Student: The target is a DUF5666 domain-containing protein from Pseudomonadota.

Its sequence is: MSGSSGSSGGIGFSSGASSCDSLVITTQLNSPKPAVVERIDVGDELDVRTMQVGSTTTVVAMHDGELAGGIASPDVQKLRECIADGTNYVATVIGKSDGQVTVRVSAR

The starting minibinder is: SRYVAAIRRYLRQGRFRDAARVWRAWRPEVLRRMRAEAGHMSPGDRALQQDIVNHLTKVFSKVEAGATLSRDEVEQLILKARYLA

The predicted pose of the binder on its target:
């Protein structure tokens, strides 16, 4: 019986339309904006875009043209690469509690 | 936020120095809020907000020295200001 180390290597980096098309990230919004969050309901689709700040880049979720919050995840680097390569994403609201918003990010 | 709304209006009107004055008035309050909320933010988000503060300060200092901003730069600054609000 072979032992395996307890760590799984990350999913190998593969760039391509099918890889980006199947990317799904579930995460909680960072710095949720209360005035926007108040108008968001479960099931709403938020637009996903990038925000460039010096040496730091984040992905943000937009509701009706207004910032709802940041998307930060261990997988955000792949998401950012896929957005830069032309894949459009939505962040679907799957939970909202106590001012916190959980979204599922997937290709449009 | 009243500061974000004012910055947005001035920037979209091309009144860049007026937007810079609003930022200078708002920046201390942003920093105070960031300190008060630090325990509830991830280290990454704390660093991002500080980077945004530093970036806005640099851009608006250039504006006070006479720089102008393109439409794309204006919209990016508005988005960054909204992130801090």
């Amino acid at each position: 019986m072979s032992g395996s180390s307890g760590s799984s290597g990350g999913i190998g980096f593969s760039s391509g339309a099918s890889s980006c098309d199947s990317l799904v990230i579930t995460t909680q919004l960072n710095s949720p904006k209360p005035a926007v969050v108040e108008r968001i309901d479960v099931g709403d689709e938020l637009d996903v875009r990038t925000m460039q700040v010096g040496s730091t880049t984040t992905v943000v979720a937009m509701h009706d043209g207004e910032l709802a919050g940041g998307i930060a995840s261990p997988d955000v680097q792949k998401l950012r690469e896929c957005i830069a390569d032309g894949t459009n994403y939505v962040a679907t609201v799957i939970g909202k509690s106590d001012g916190q918003v959980t979204v599922r990010v997937s290709a449009r | 936020s009243r500061y974000v709304a004012a910055i947005r209006r001035y920037l979209r009107q091309g009144r860049f120095r007026d937007a810079a004055r609003v930022w200078r008035a708002w920046r201390p309050e942003v920093l105070r809020r960031m300190r008060a909320e630090a325990g509830h933010m991830s280290p990454g988000d704390r660093a991002l907000q500080q980077d945004i503060v530093n970036h806005l300060t640099k851009v608006f200092s250039k504006v006070e020295a006479g720089a102008t901003l393109s439409r794309d730069e204006v919209e990016q600054l508005i988005l960054k200001a909204r992130y801090l609000a």

Tutor: The structures and binding changes we discuss are all computed predictions, not experimental observations.

Student: How would you categorise K80Q in the binder: affinity-enhancing, affinity-reducing or affinity-neutral?

Tutor: Affinity-enhancing, by a large predicted margin. At this helix 4 position, lysine and glutamine both rest against target M51 and V53 and hydrogen-bond to the backbone of target Q52. The gains appear elsewhere: binder D45 bonds to the backbone of target S31, and binder Q76 meets target Q52 and bonds to its backbone. The shorter, neutral side chain may let the binder settle more snugly. This variant becomes the working design.

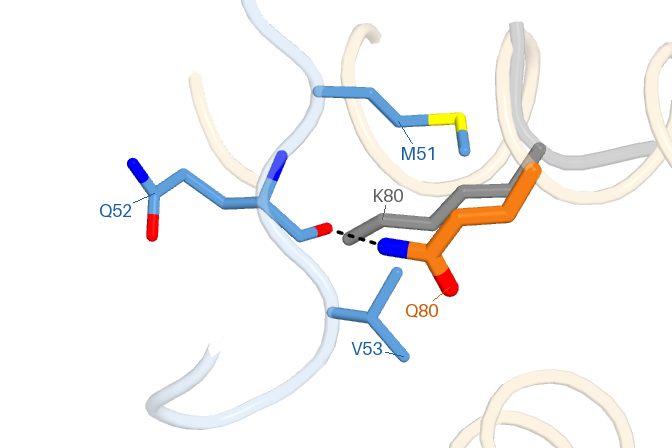
K80Q beside target M51, Q52 and V53, with the old side chain gray, the new one orange and target residues blue. These views use one predicted model apiece and draw its polar contacts as dashes; the text follows the consensus of the predictions, so the two can differ.

Student: How would D45S change the interaction with the target?

Tutor: It is predicted to weaken it greatly. Binder D45, on helix 3, lies against target N30 and hydrogen-bonds to both the side chain and backbone of target S31. Serine keeps only the side-chain bond, and binder L79 also loses target L67. Serine is probably too short to hold this target loop fully, so D45 stays.

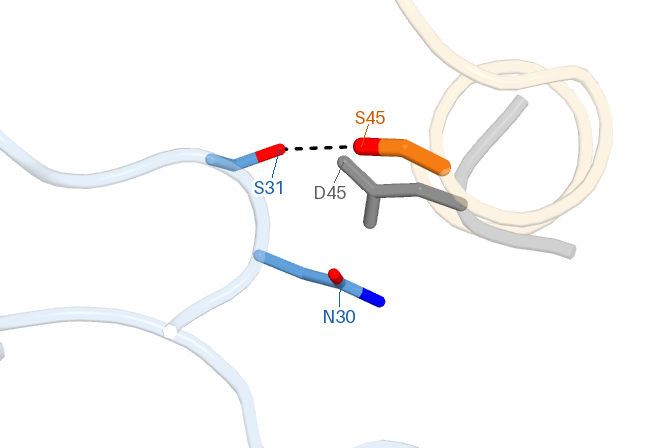
D45S with target N30 and S31.

Student: Is the Y83F variant worse at binding than the working design?

Tutor: Yes, it is predicted to be far worse. Binder Y83, on helix 4, nestles among target S31, M51, V60, L67 and G70, while its backbone bonds to target K33. Phenylalanine gives up S31 and G70, and binder L79 parts from target L67. The hydroxyl seems to complete the fit, although no hydrogen bond is modelled for it.

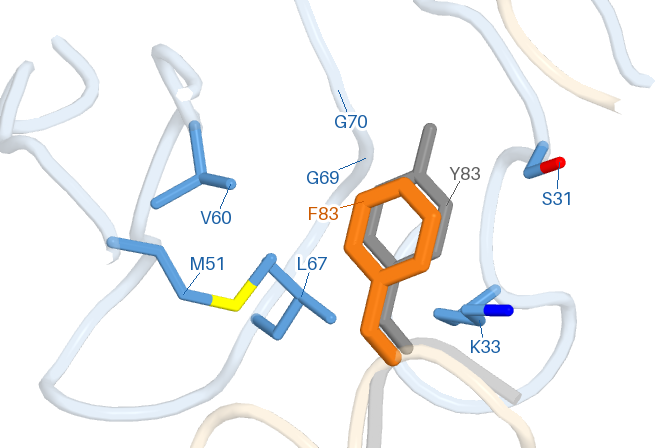
Y83F among target S31, K33, M51, V60, L67 and G70.

Student: Does Q80Y hurt or help binding?

Tutor: It hurts badly in the predictions. Tyrosine retains glutamine's contacts and also leans on target Q52, while binder D51 gains a hydrogen bond to target T56. However, binder D45 and Q76 lose the bonds to the target backbone that came with K80Q, and binder H55 leaves target G54. The bulky ring may disturb how the binder sits, so Q80 remains.

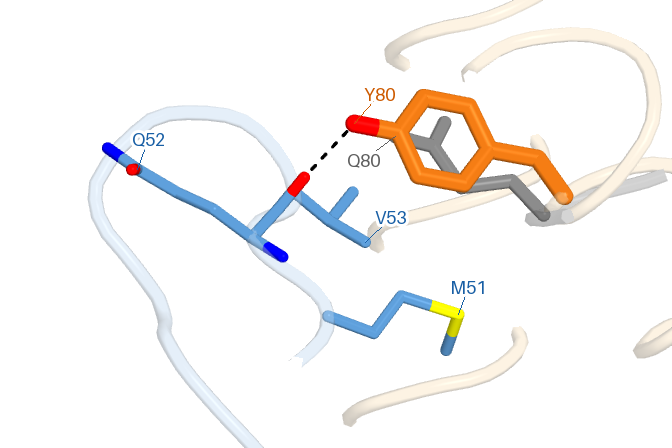
Q80Y next to target M51, Q52 and V53.

Student: Does D51L strengthen the binder's hold on the target?

Tutor: Yes, it strengthens predicted binding. The aspartate on binder helix 3 only grazes target V53, whereas leucine sits against both V53 and T56. Those strand residues offer methyl groups, which probably suit a hydrocarbon surface better than a short, charged side chain. D51L joins K80Q in the working design.

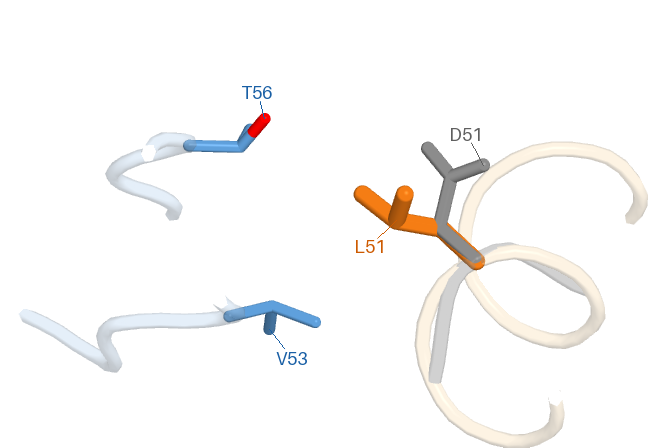
D51L with target V53 and T56.

Student: With that leucine in place, how would you categorise Y83F?

Tutor: As strongly affinity-reducing, according to the model. This time phenylalanine keeps target S31, along with M51, V60, L67 and the bond to K33, but it again misses G70. That loss is common to both phenylalanine variants, which suggests that tyrosine's extra reach matters.

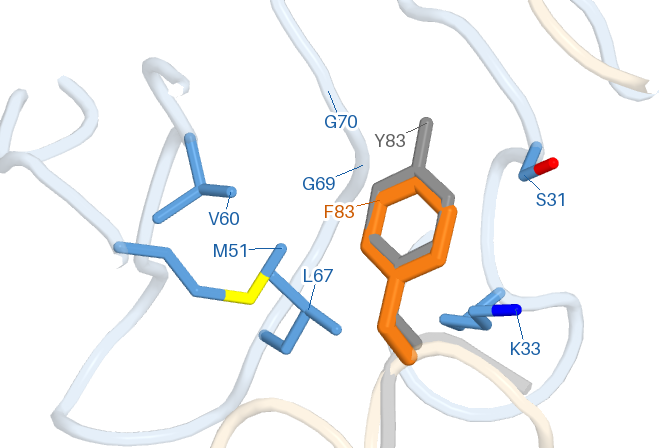
Y83F with target S31, K33, M51, V60, L67 and G70.

Student: What would I52Y do to the interaction?

Tutor: It would be expected to weaken it sharply. Binder I52, on helix 3, touches target V53. Tyrosine extends to target M51 and T58 as well, hydrogen-bonding to the latter. But binder H55, L79 and Q80 lose their respective contacts with target G54, L67 and V53. The ring may make room for itself at its neighbours' expense.

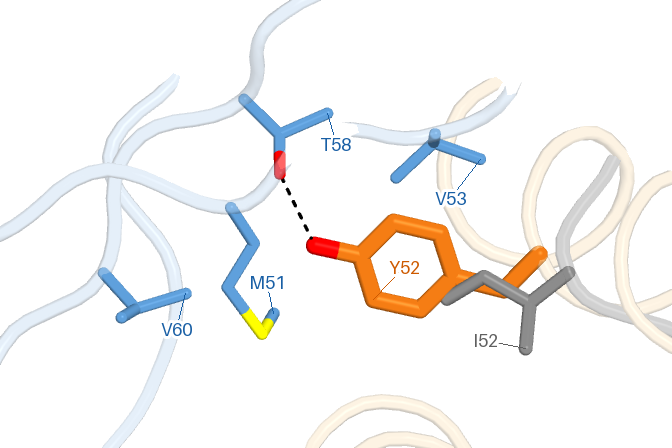
I52Y near target M51, V53, T58 and V60.

Student: Is the Y83Q variant a poorer binder than the working design?

Tutor: Yes, far poorer by prediction. The model cannot place this variant on the target with any certainty, so there are no new contacts to describe. A flexible, polar glutamine is plausibly a poor replacement for an aromatic ring against nonpolar target M51, V60 and L67.

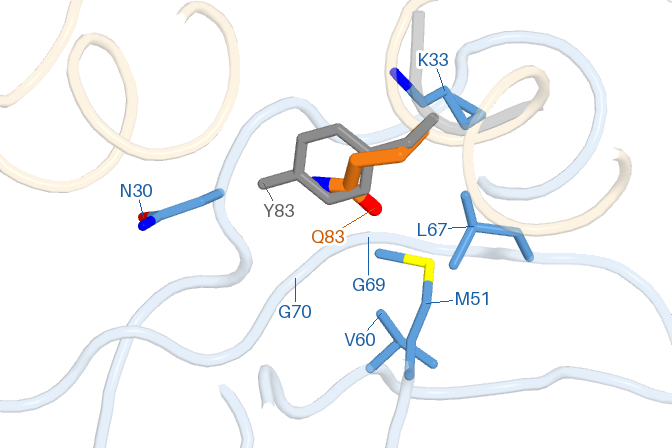
Y83Q with target N30, K33, M51, V60, L67 and G70.

Student: Tell me whether L51R hurts or helps.

Tutor: Neither, as predicted binding is about the same. Arginine covers target V53 and T56 as leucine does, presumably using the hydrocarbon stretch of its side chain. Binder position 51 thus seems to need some nonpolar reach, which aspartate lacks, while tolerating a charged tip. The working design keeps leucine.

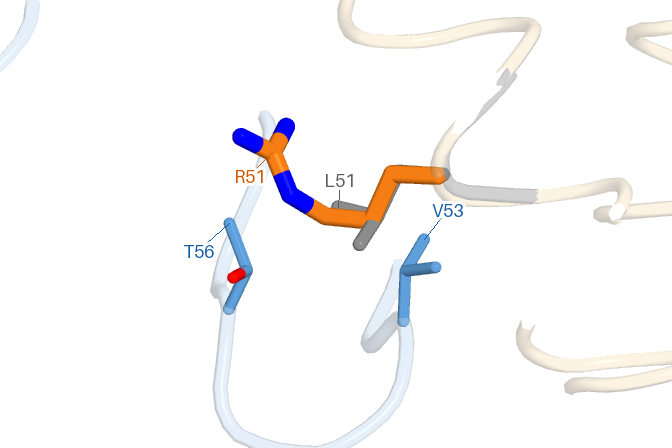
L51R beside target V53 and T56.

Student: Does L48P tighten the binder's grip?

Tutor: No, modelled binding gets weaker. Binder L48, on helix 3, rests on target T58, while proline merely brushes target N30. Binder D45 loses both bonds to target S31, and binder R82 comes away from target L67. New contacts from binder D45, I52 and H55 to target N30, M51 and G54, respectively, do not make up for that. Besides removing leucine's packing, proline may distort the helix.

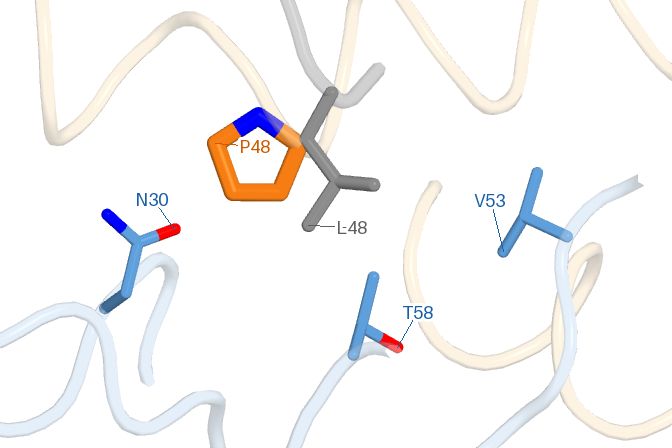
L48P with target N30, V53 and T58.

Student: Which category does L48S fall into?

Tutor: Affinity-reducing, the model predicts. Serine loses target T58 and finds no lasting contact of its own. Since both replacements give up T58 and both fare worse, leucine's nonpolar bulk probably contributes in its own right. Binder L48 stays.

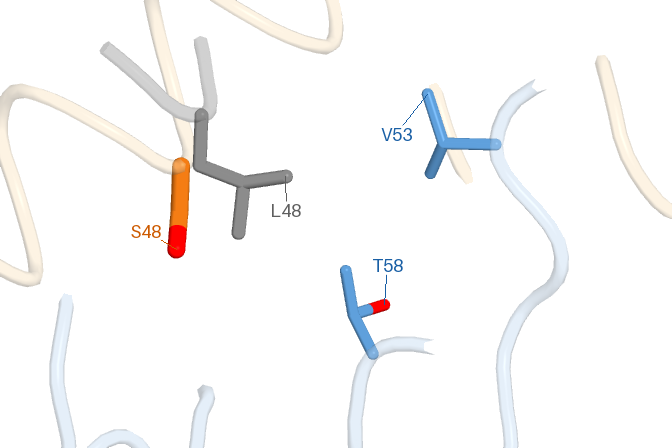
L48S near target V53 and T58.

Student: How would R82M alter the interaction?

Tutor: It is predicted to strengthen it. Binder R82, on helix 4, touches target L67 and hydrogen-bonds to the backbone of target G65. Methionine drops that bond and lies along target E66 and L67. Meanwhile, binder R8 on helix 1 forms a salt bridge with target E66, and binder L79 trades target L67 for target R49. The benefit could come from the packing, the salt bridge or both. R82M is carried into the working design.

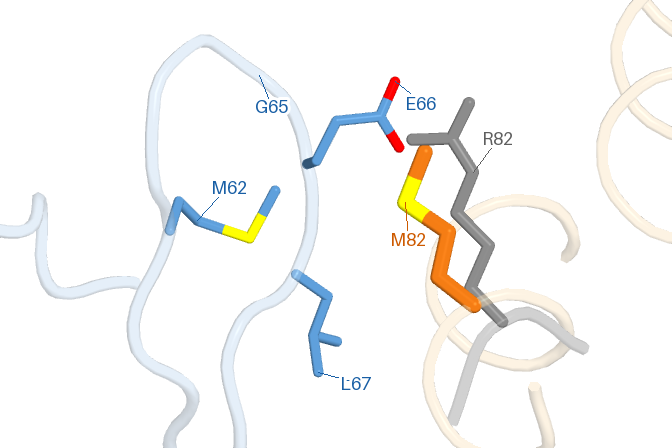
R82M with target M62, G65, E66 and L67.

Student: Does the H55N variant bind worse than this working design?

Tutor: No, the two are predicted to be about equivalent. Histidine and asparagine both contact target V53 from binder helix 3, so the ring appears dispensable. With nothing gained, H55 is retained.

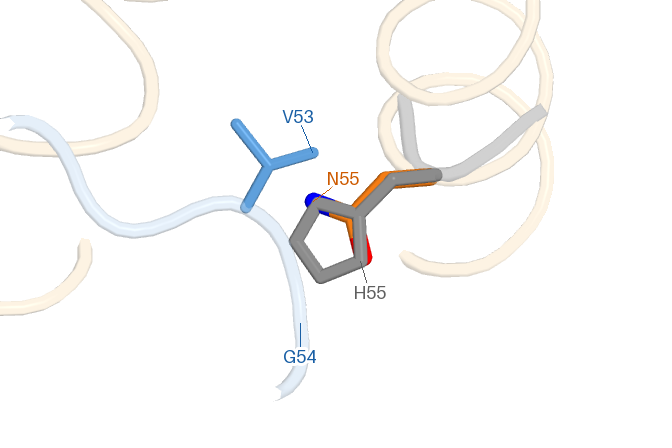
H55N beside target V53 and G54.

Student: Would Y83V hurt or help?

Tutor: It would hurt, with a large drop in computed binding. Valine preserves the backbone bond to target K33 and still meets M51 and L67, but falls short of S31, V60 and G70. On helix 3, binder L48 loses target T58, binder Q49 loses its bond to target S31, and binder D45 swaps packing against target N30 for a hydrogen bond. Being nonpolar is apparently not enough without tyrosine's size.

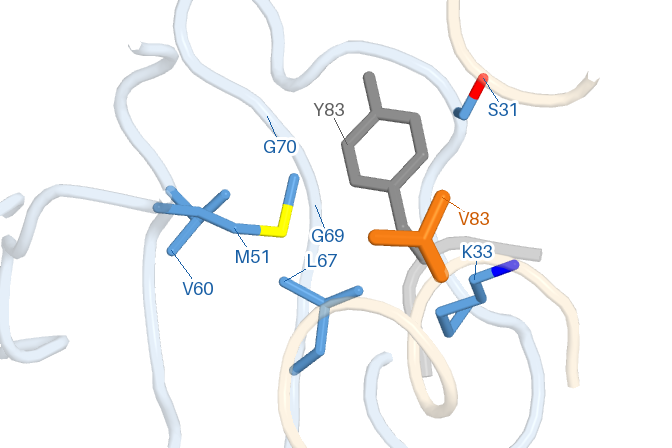
Y83V among target S31, K33, M51, V60, L67 and G70.

Student: Does Q49K give the binder a stronger hold?

Tutor: No, predicted binding stays roughly where it was. Lysine on helix 3 maintains glutamine's hydrogen bond to target S31. It also brings a positive charge close to target K33, at little apparent cost, perhaps because both lysines are flexible. The working design keeps Q49.

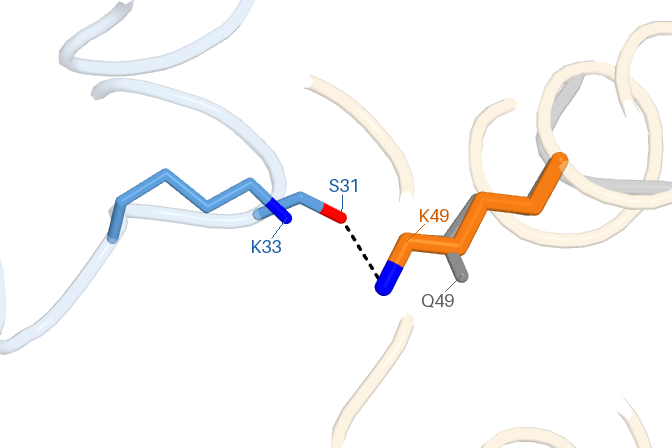
Q49K with target S31 and K33.

Student: Is L79F affinity-enhancing, affinity-reducing or affinity-neutral?

Tutor: Affinity-reducing, and the predicted loss is large. Binder L79, on helix 4, fits against target R49, M51 and M62. Phenylalanine keeps these and adds target V60, but the salt bridge between binder R8 and target E66 disappears, and binder Q76 lets go of target Q52. The larger ring may shift the binder enough to break those links.

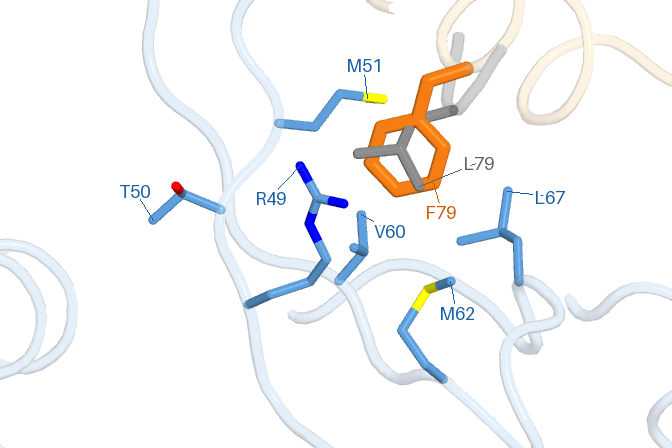
L79F near target R49, M51, V60, M62 and L67.

Student: How would L84I affect the interaction?

Tutor: It likely wouldn't change it, going by the prediction. At the end of binder helix 4, either side chain only skims target K33, so a change in branching has little to act on. L84 stays.

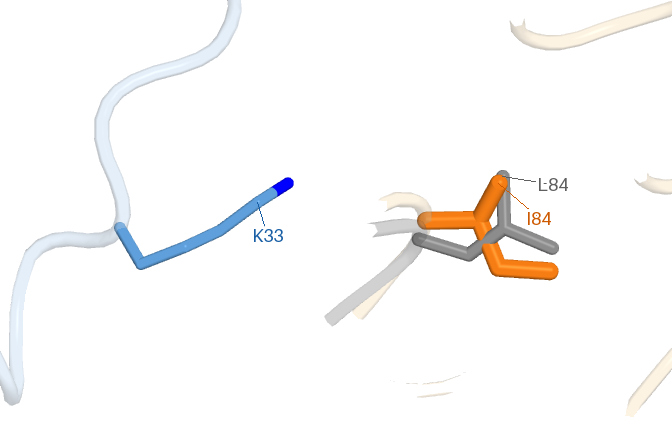
L84I next to target K33.

Student: Is the L79E variant worse at binding than the working design?

Tutor: Yes, it is expected to be much worse. Glutamate forms a salt bridge with target R49 and still touches target M51, but loses M62. As with phenylalanine, binder R8 and Q76 separate from target E66 and Q52. The site seems to need both leucine's shape and its nonpolar character, and a new charge pair does not compensate.

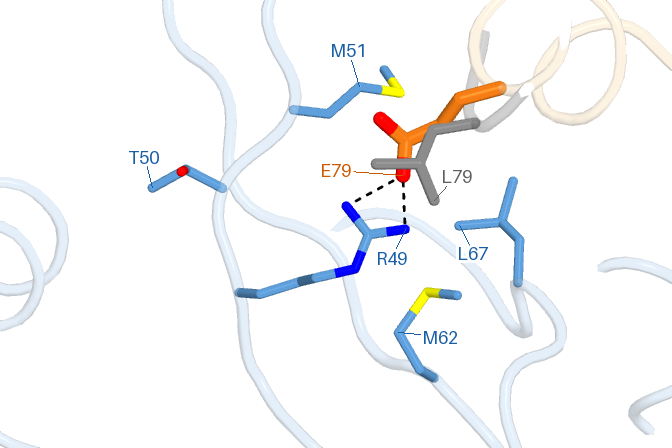
L79E with target R49, M51, M62 and L67.

Student: Which design comes out best overall?

Tutor: The one carrying K80Q, D51L and R82M. It is predicted to bind far better than the starting design, and its interface is modelled with confidence.

Its sequence is: SRYVAAIRRYLRQGRFRDAARVWRAWRPEVLRRMRAEAGHMSPGDRALQQLIVNHLTKVFSKVEAGATLSRDEVEQLILQAMYLA

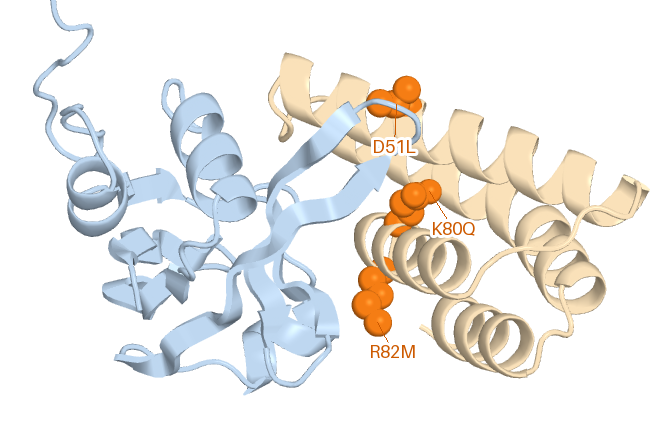
The whole final complex, with the target pale blue, the binder pale orange and the side chains changed by K80Q, D51L and R82M as orange spheres.

Student: So what does this target want from a binder?

Tutor: The predictions favor helices 3 and 4 covering the largely nonpolar strand surface around target M51, V53, V60, M62 and L67, with hydrogen bonds to the target's Q52 backbone and its loop at S31 and K33.

On binder helix 4, they favor tyrosine at 83, where even phenylalanine falls well short, leucine at 79, and glutamine over lysine or tyrosine at 80. Methionine is preferred to arginine at 82, and comes with a salt bridge from binder R8 to target E66. On helix 3, they favor aspartate at 45 to hold the target loop, leucine at 48, isoleucine at 52, and a side chain with hydrocarbon reach at 51, either leucine or arginine. Binder positions 49, 55 and 84 each tolerate the one alternative tried.

The predictions argue against shrinking binder residues 45, 48 or 83, putting proline at 48 or glutamate at 79, and placing aromatic rings at 52, 79 or 80. Those rings all gain contacts locally while others are lost elsewhere, so a substitution is best judged by its effect on the whole interface.